# Tuning a minibinder against an anti-sigma factor

The starting design is a 75-residue minibinder whose three helices lie against an anti-sigma factor from Actinomycetota, or possibly one domain of that protein. All structures and effects described here come from computation, not from experiment.

Target: MACSELVELVTDYLEGALEDAERARLDAHLAECDGCTAYLEQMRTTIRLTGVLTEDRIPPEGREQLLHVFRAWREGSTP

Starting design: SSEEAEEMVREYFAYLYKFARKVGSRKMRRATLRVEGKAMMEFRRAREAGRELSEEEVRRIGREALRELARELAQ

A model of the two together, with the target as the first chain:
Amino acid sequence: MACSELVELVTDYLEGALEDAERARLDAHLAECDGCTAYLEQMRTTIRLTGVLTEDRIPPEGREQLLHVFRAWREGSTP
Amino acid sequence: SSEEAEEMVREYFAYLYKFARKVGSRKMRRATLRVEGKAMMEFRRAREAGRELSEEEVRRIGREALRELARELAQ
Repeated sequence: MACSELVELVTDYLEGALEDAERARLDAHLAECDGCTAYLEQMRTTIRLTGVLTEDRIPPEGREQLLHVFRAWREGSTP
Repeated sequence: SSEEAEEMVREYFAYLYKFARKVGSRKMRRATLRVEGKAMMEFRRAREAGRELSEEEVRRIGREALRELARELAQ
């Protein structure tokens, strides 16, 4: 398994959406690759943070940047 | 501090990921984590190389990451 393949699967891995065989391949790769393990840990930290964040903690500067992302998502969405 | 700026960047992406889960957008969940992961690994690689990023550089990297995410989502 290549590091680029891990990057493509990591979201499903973190969300518990990988089948057992694919999860085992990712687990094996993580045991051998410190870079991918660090990458995964950064994303786990971010996901844990979602449980404590509220919108009112975002400073005005950040709110403008986030609104830009939301507008882009809306433009690219197909209902 | 640069550490505080890094945490603020993480908070922006955490909020976006939380939103992506709420609306059920797999595309947004994947894009958000991928772009955020790139930014966080850039900060980590700088620290491992002994190069200390300034608060301004961290903020700039975060802004560029958010712009990259917006470009990807608008497609």

The binder's first helix runs along target Q42 to R57 and meets the hydrophobic target residues L66, F70 and W73. Its second helix faces the target's acidic D12 and E15 and nonpolar M43 and I47. The third rests on target Q65 to W73. Below, residues belong to the binder unless marked as the target's.

1. Q: R10, on helix 1, hydrogen-bonds to target Q42 and T46, while L33, on helix 2, sits against target T11, M43 and I47. Do R10A and L33E give better predicted affinity than the starting design has? A: No, far poorer. The candidate finds no convincing binding position. Alanine cannot replace arginine's hydrogen bonds, and glutamate brings charge to a largely nonpolar patch, so either could be responsible.

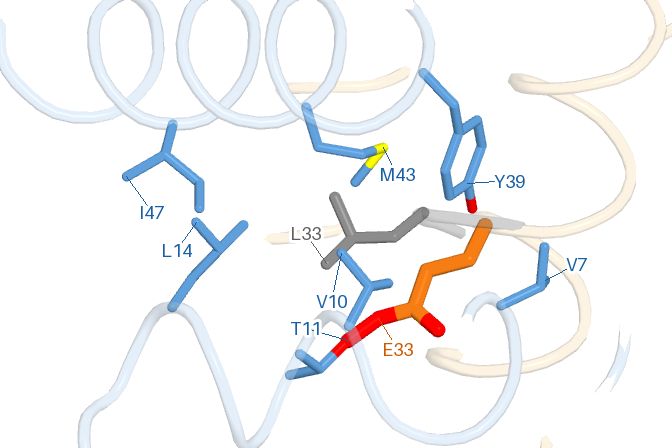
L33E near target T11, M43 and I47, with the old side chain gray, the new one orange and target residues blue. Each close-up shows one of several predicted models, with close polar atoms joined by dashes; the text counts only contacts that most of the models share.

2. Q: Y12, on helix 1, touches target G62, and R26, on helix 2, forms a salt bridge with target D12. Is predicted binding preserved, improved or reduced following Y12V and R26N? A: Reduced. V12 reaches target G62 and L66, but N26 has no lasting partner. Losing the charge pair is a plausible cause, though the missing ring may matter too.

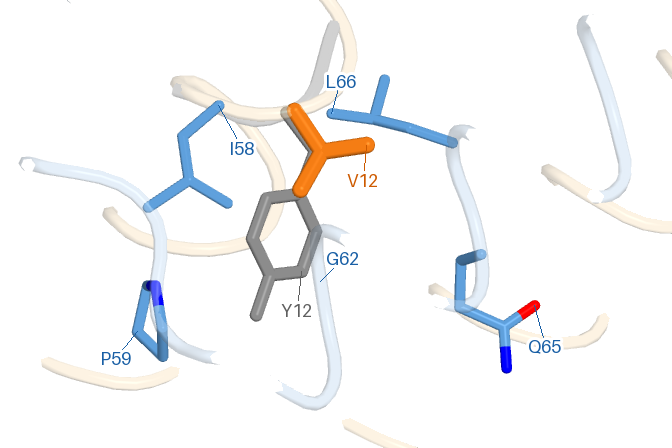
Y12V beside target P59, G62 and L66.

3. Q: R10 lies along target Q42, T45, T46 and L49, and R29, on helix 2, pairs with target E15. Do R10H and R29I cost us any predicted binding? A: Yes, a great deal. H10 only grazes those neighbors, I29 brushes target T11, and Y17 loses its hydrogen bond to target E15. Polar anchoring probably suffers at both sites.

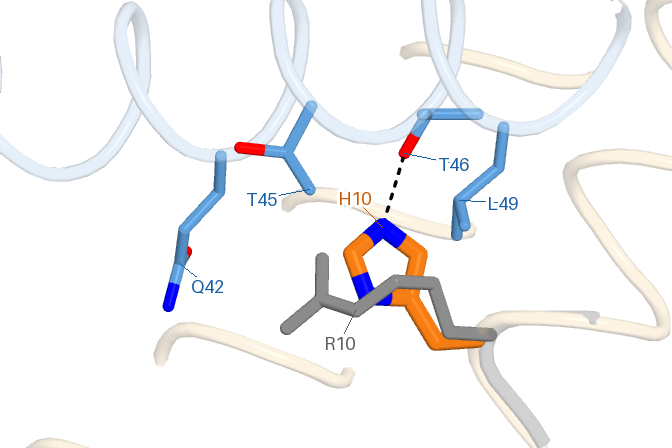
R10H with target Q42, T45, T46 and L49.

4. Q: Take the same arginines, one bonded to target Q42 and T46, the other to target E15. Do R10Q and R29K give better predicted affinity? A: Yes, and this becomes the best design so far. Q10 hydrogen-bonds to the target's Q42 backbone and T46, K29 keeps the salt bridge, and R21 now also pairs with target E15. Both mutations seem to preserve the useful chemistry with smaller side chains, but their contributions cannot be separated.

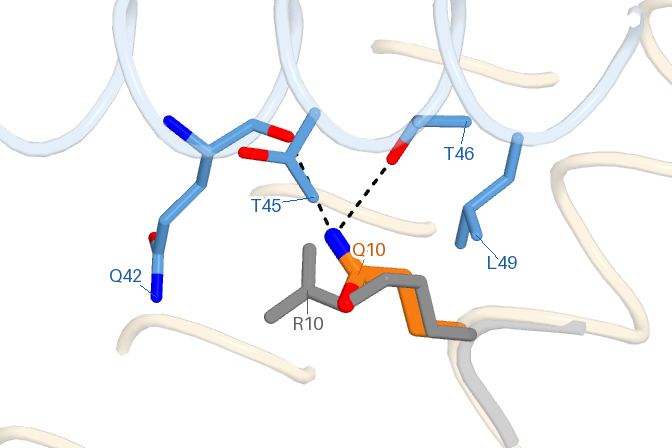
R10Q among target Q42, T45, T46 and L49.

5. Q: On helix 1, L16 nestles against target L66, V69 and F70, and V23 touches target W73. Is modelled binding preserved, improved or reduced following L16H and V23Q? A: Sharply reduced. Q23 still meets target W73, but H16 and its neighbor Y15 both lose target F70. This hydrophobic surface likely makes a poor home for polar groups.

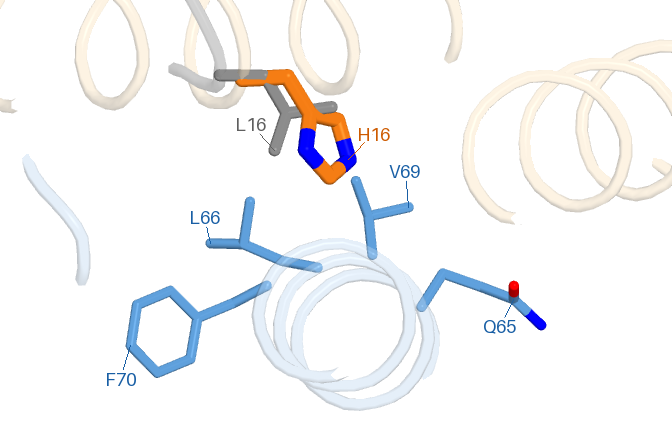
L16H facing target L66, V69 and F70.

6. Q: On helix 1, E11 touches target L53 and pairs with target R57, while Y15 lies against target E55, I58, L66 and F70. Do E11L and Y15F cost any predicted binding? A: No, it holds about level, and the mutations are not kept. L11 retains target L53 without the salt bridge, and F15 adds target L53 to the ring's contacts. Extra nonpolar contact may offset the lost charge pair.

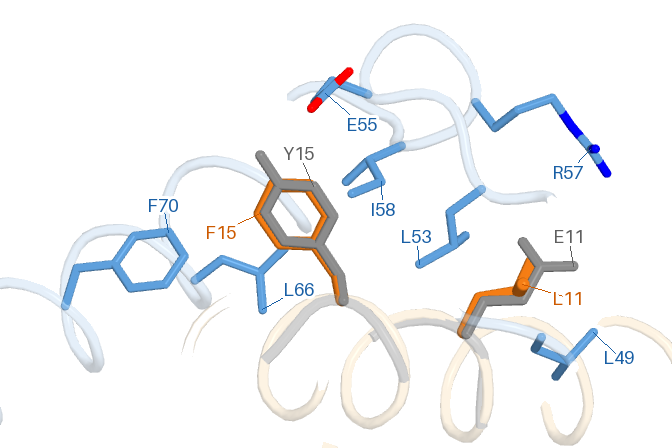
Y15F and E11L near target L53, E55, R57 and F70.

7. Q: M8, on helix 1, rests on target P59, while E42, on helix 2, has no regular partner on the target. Do M8L and E42A give better predicted affinity than the best design so far? A: Yes, and both carry forward. L8 touches the same proline and A42 stays out of the interface, so the contacts do not explain the gain.

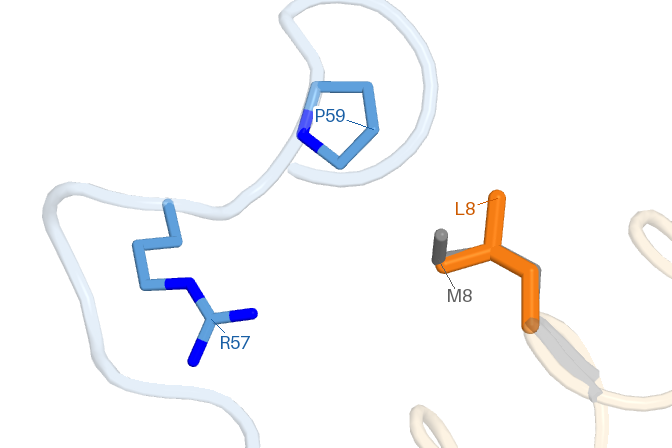
M8L beside target R57 and P59.

8. Q: Q10 hydrogen-bonds to target Q42 and T46, and nearby F13 just brushes target T46. Is predicted binding preserved, improved or reduced following Q10R and F13N? A: Greatly reduced, with no reliable placement on the target. Since the starting design docks with R10, suspicion falls more on F13N, which may remove support from the binder's own core.

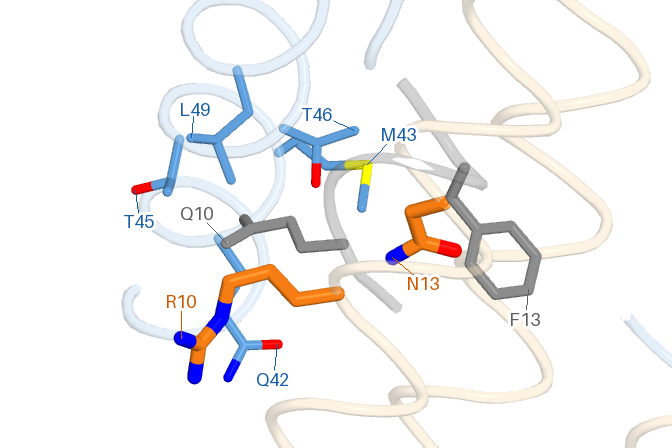
Q10R and F13N with target Q42, M43, T46 and L49.

9. Q: E11 leans on target L53, and K29 forms a salt bridge with target E15. Do E11G and K29A cost us anything in modelled binding? A: Yes, a lot. G11 and A29 hardly reach the target, and Y17 slips off target T50. The lost salt bridge probably hurts, and glycine may also loosen helix 1.

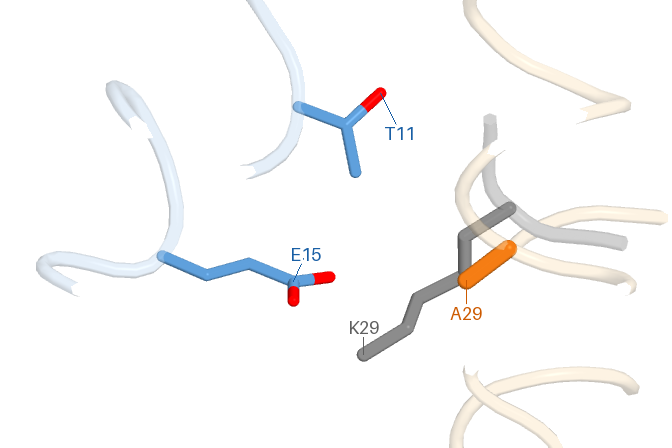
K29A near target T11 and E15.

10. Q: L16 contacts target L66, V69 and F70, and L69, on helix 3, also meets target V69. Do L16N and L69I give better predicted affinity? A: No, far poorer, and the complex has no well-defined arrangement. L69I is chemically mild, so the likelier cause is polar asparagine on the hydrophobic patch, echoing histidine in candidate 5.

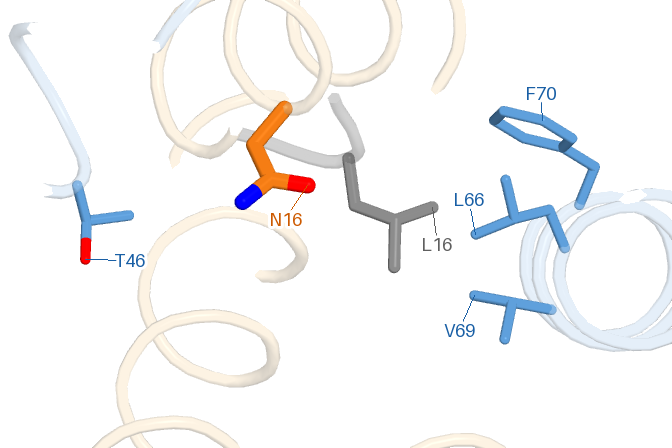
L16N, overlaid on the earlier design's pose, with target L66, V69 and F70.

11. Q: E11 touches target L53, and Y15 sits against target I58, L66 and F70. Is predicted binding preserved, improved or reduced following E11L and Y15R? A: Improved, making this the best design so far. L11 contacts target L53 and R57. R15 stretches along target L53, I58 and L66 and forms a salt bridge with target E55. E11L brings no net gain alongside F15 in candidate 6, which points to the new charge pair, although the backgrounds differ.

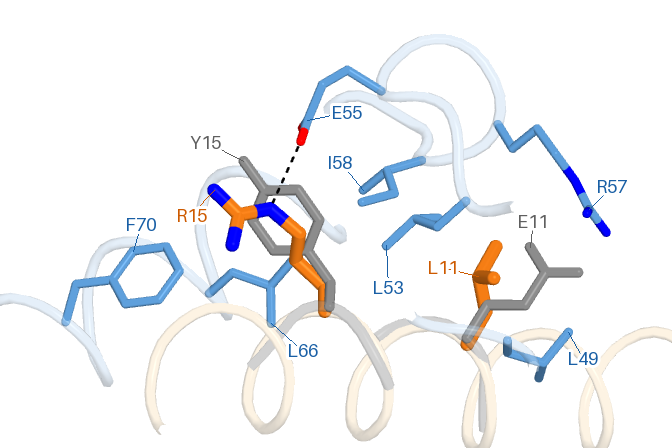
Y15R and E11L among target L53, E55, R57, I58 and L66.

12. Q: R15 pairs with target E55, and the binder's L66, on helix 3, touches target Q65 and V69. Do R15F and L66M cost any predicted binding? A: Yes, it weakens. F15 keeps arginine's neighbors but cannot form its salt bridge, while M66 adds a contact with target L66. With packing retained, the charge at position 15 again looks valuable.

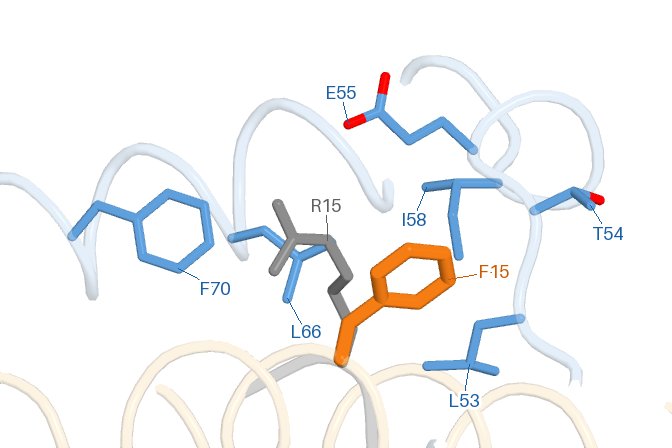
R15F beside target L53, E55, I58 and L66.

13. Q: Q10 hydrogen-bonds to target Q42 and T46, and R34, on helix 2, rests on target V7. Do Q10Y and R34K give better computed affinity? A: No, much poorer. K34 gains a salt bridge with target E8, but Y10 merely touches target Q42, and L11 loses target L53 and R57. The bulky ring probably displaces helix 1 as well as giving up glutamine's hydrogen bonds.

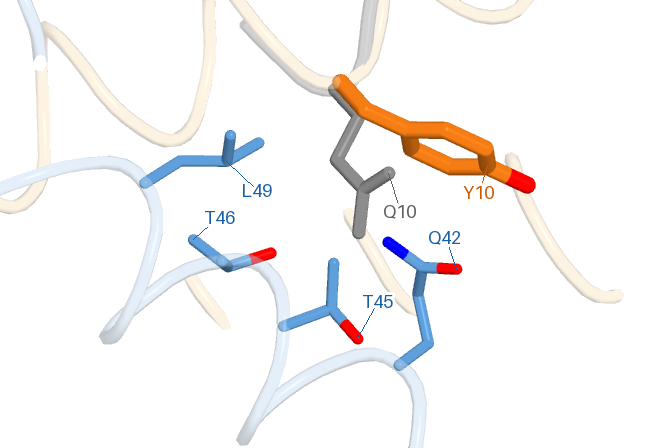
Q10Y with target Q42, T45, T46 and L49.

14. Q: A14, on helix 1, tucks against target T46 and L49, and L33 against target T11 and M43. Is predicted binding preserved, improved or reduced following A14G and L33E? A: Heavily reduced, leaving no trustworthy binding position. Candidate 1 shares both L33E and this result, suggesting that the site rejects an acid, though neither candidate tests it alone. Glycine may also destabilize its helix.

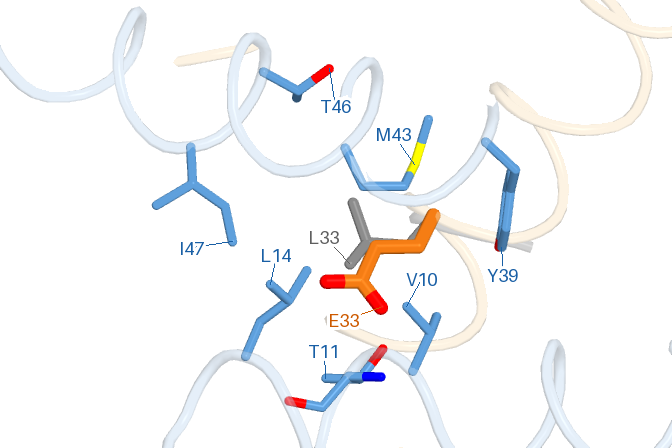
L33E, superimposed on the earlier design's pose, near target T11, Y39, M43 and I47.

15. Q: On helix 1, L8 touches target P59 and R21 pairs with target E15. Do L8A and R21M cost us any modelled binding? A: Yes, it drops. A8 scarcely reaches the proline, M21 trades the salt bridge for contact with target T50, and L11 loses target L53 and R57. Thinner packing and lost charge attraction could both contribute.

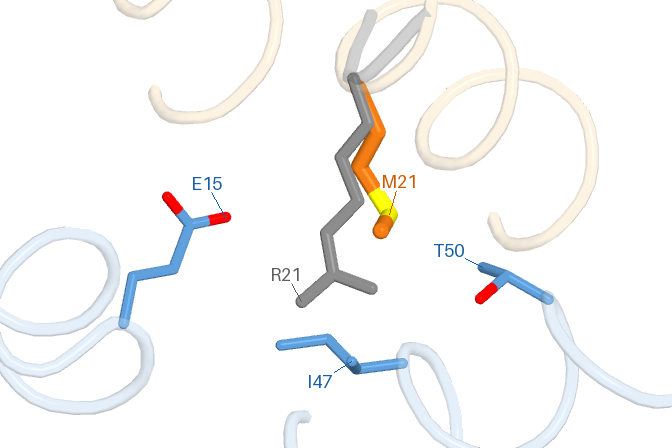
R21M near target E15, I47 and T50.

16. Q: Q10 and A14 sit a helical turn apart, both contacting target T46 and L49. Do Q10M and A14R give better predicted affinity than the best design so far? A: No, far poorer. No dependable complex emerges. Methionine lacks glutamine's hydrogen-bonding amide, and arginine is probably too large for the space alanine occupies.

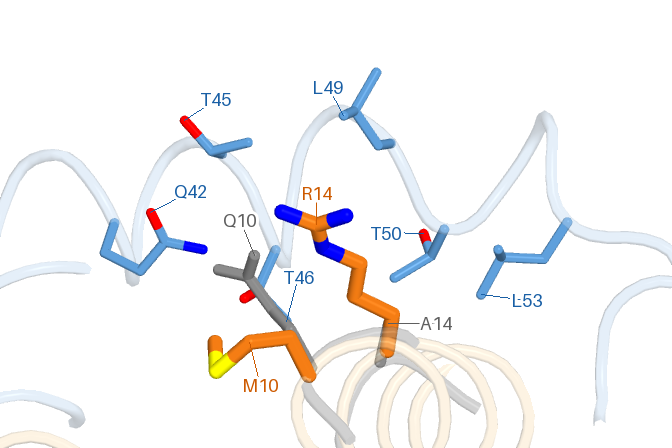
A14R and Q10M facing target Q42, T46, L49 and T50.

17. Q: L11 contacts target L53 and R57, while Y12 covers target I58, P59, G62 and L66. Is predicted binding preserved, improved or reduced following L11H and Y12R? A: Strongly reduced. H11 shifts to target L49, and R12 only skims target G62, Q65 and L66. The likely cost is lost packing along the target's L53 to P59 stretch.

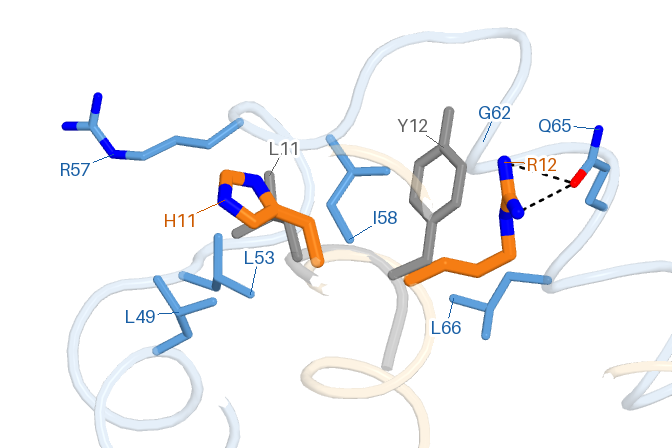
Y12R and L11H with target L49, L53, R57, G62 and L66.

18. Q: L11 meets target L53 and R57. Further along helix 1, Y17 hydrogen-bonds to target E15 and lies on target I47 and T50. Do L11W and Y17K cost any predicted binding? A: Yes, the loss is large, and the binder's placement becomes uncertain. Tryptophan may crowd its site, while lysine, despite its attraction to acids, probably cannot replace the ring's packing.

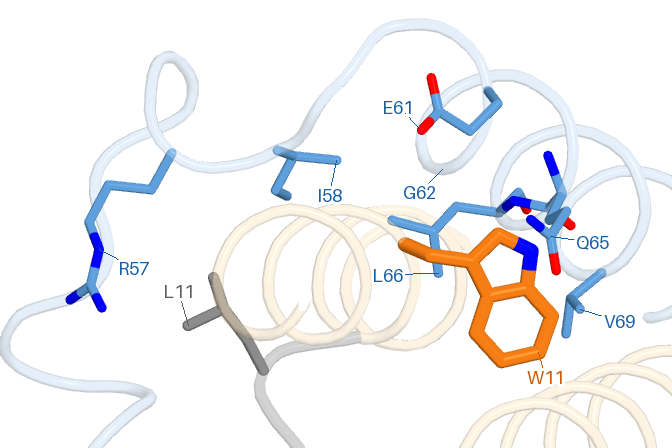
L11W, overlaid on the earlier design's pose, near target R57, I58, G62 and L66.

The best design overall is candidate 11, which carries M8L, R10Q, E11L, Y15R, R29K and E42A. It is predicted to bind far better than the starting design, and its interface is modelled with confidence.

Final design: SSEEAEELVQLYFARLYKFARKVGSRKMKRATLRVEGKAMMAFRRAREAGRELSEEEVRRIGREALRELARELAQ

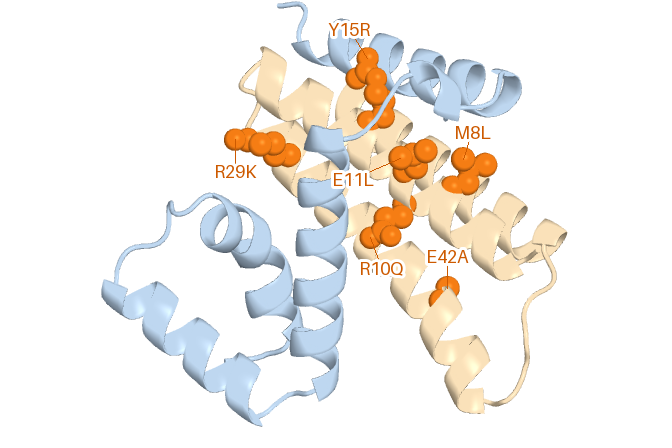
The final complex, with the target pale blue, the binder pale orange and side chains that differ from the start as orange spheres.

So what does this target want? Because the mutations come in pairs, preferences at single positions remain inferences. On helix 1, the predictions favor glutamine at position 10, hydrogen-bonded to target Q42 and T46, and arginine at 15, which combines packing with a salt bridge to target E55. Around them, they favor leucines at 8 and 11, tyrosines at 12 and 17, and a small alanine at 14.

The target's hydrophobic patches are best matched by leucine at 16, against target L66, V69 and F70, and at 33, against target M43. Its acidic D12 and E15 appear to call for positive partners, supplied by the binder's R21, R26 and K29. The predictions argue against removing those charges, placing polar side chains at 13, 16 or 33, putting glycine at 11 or 14, and crowding positions 10, 11 or 14 with bulky groups.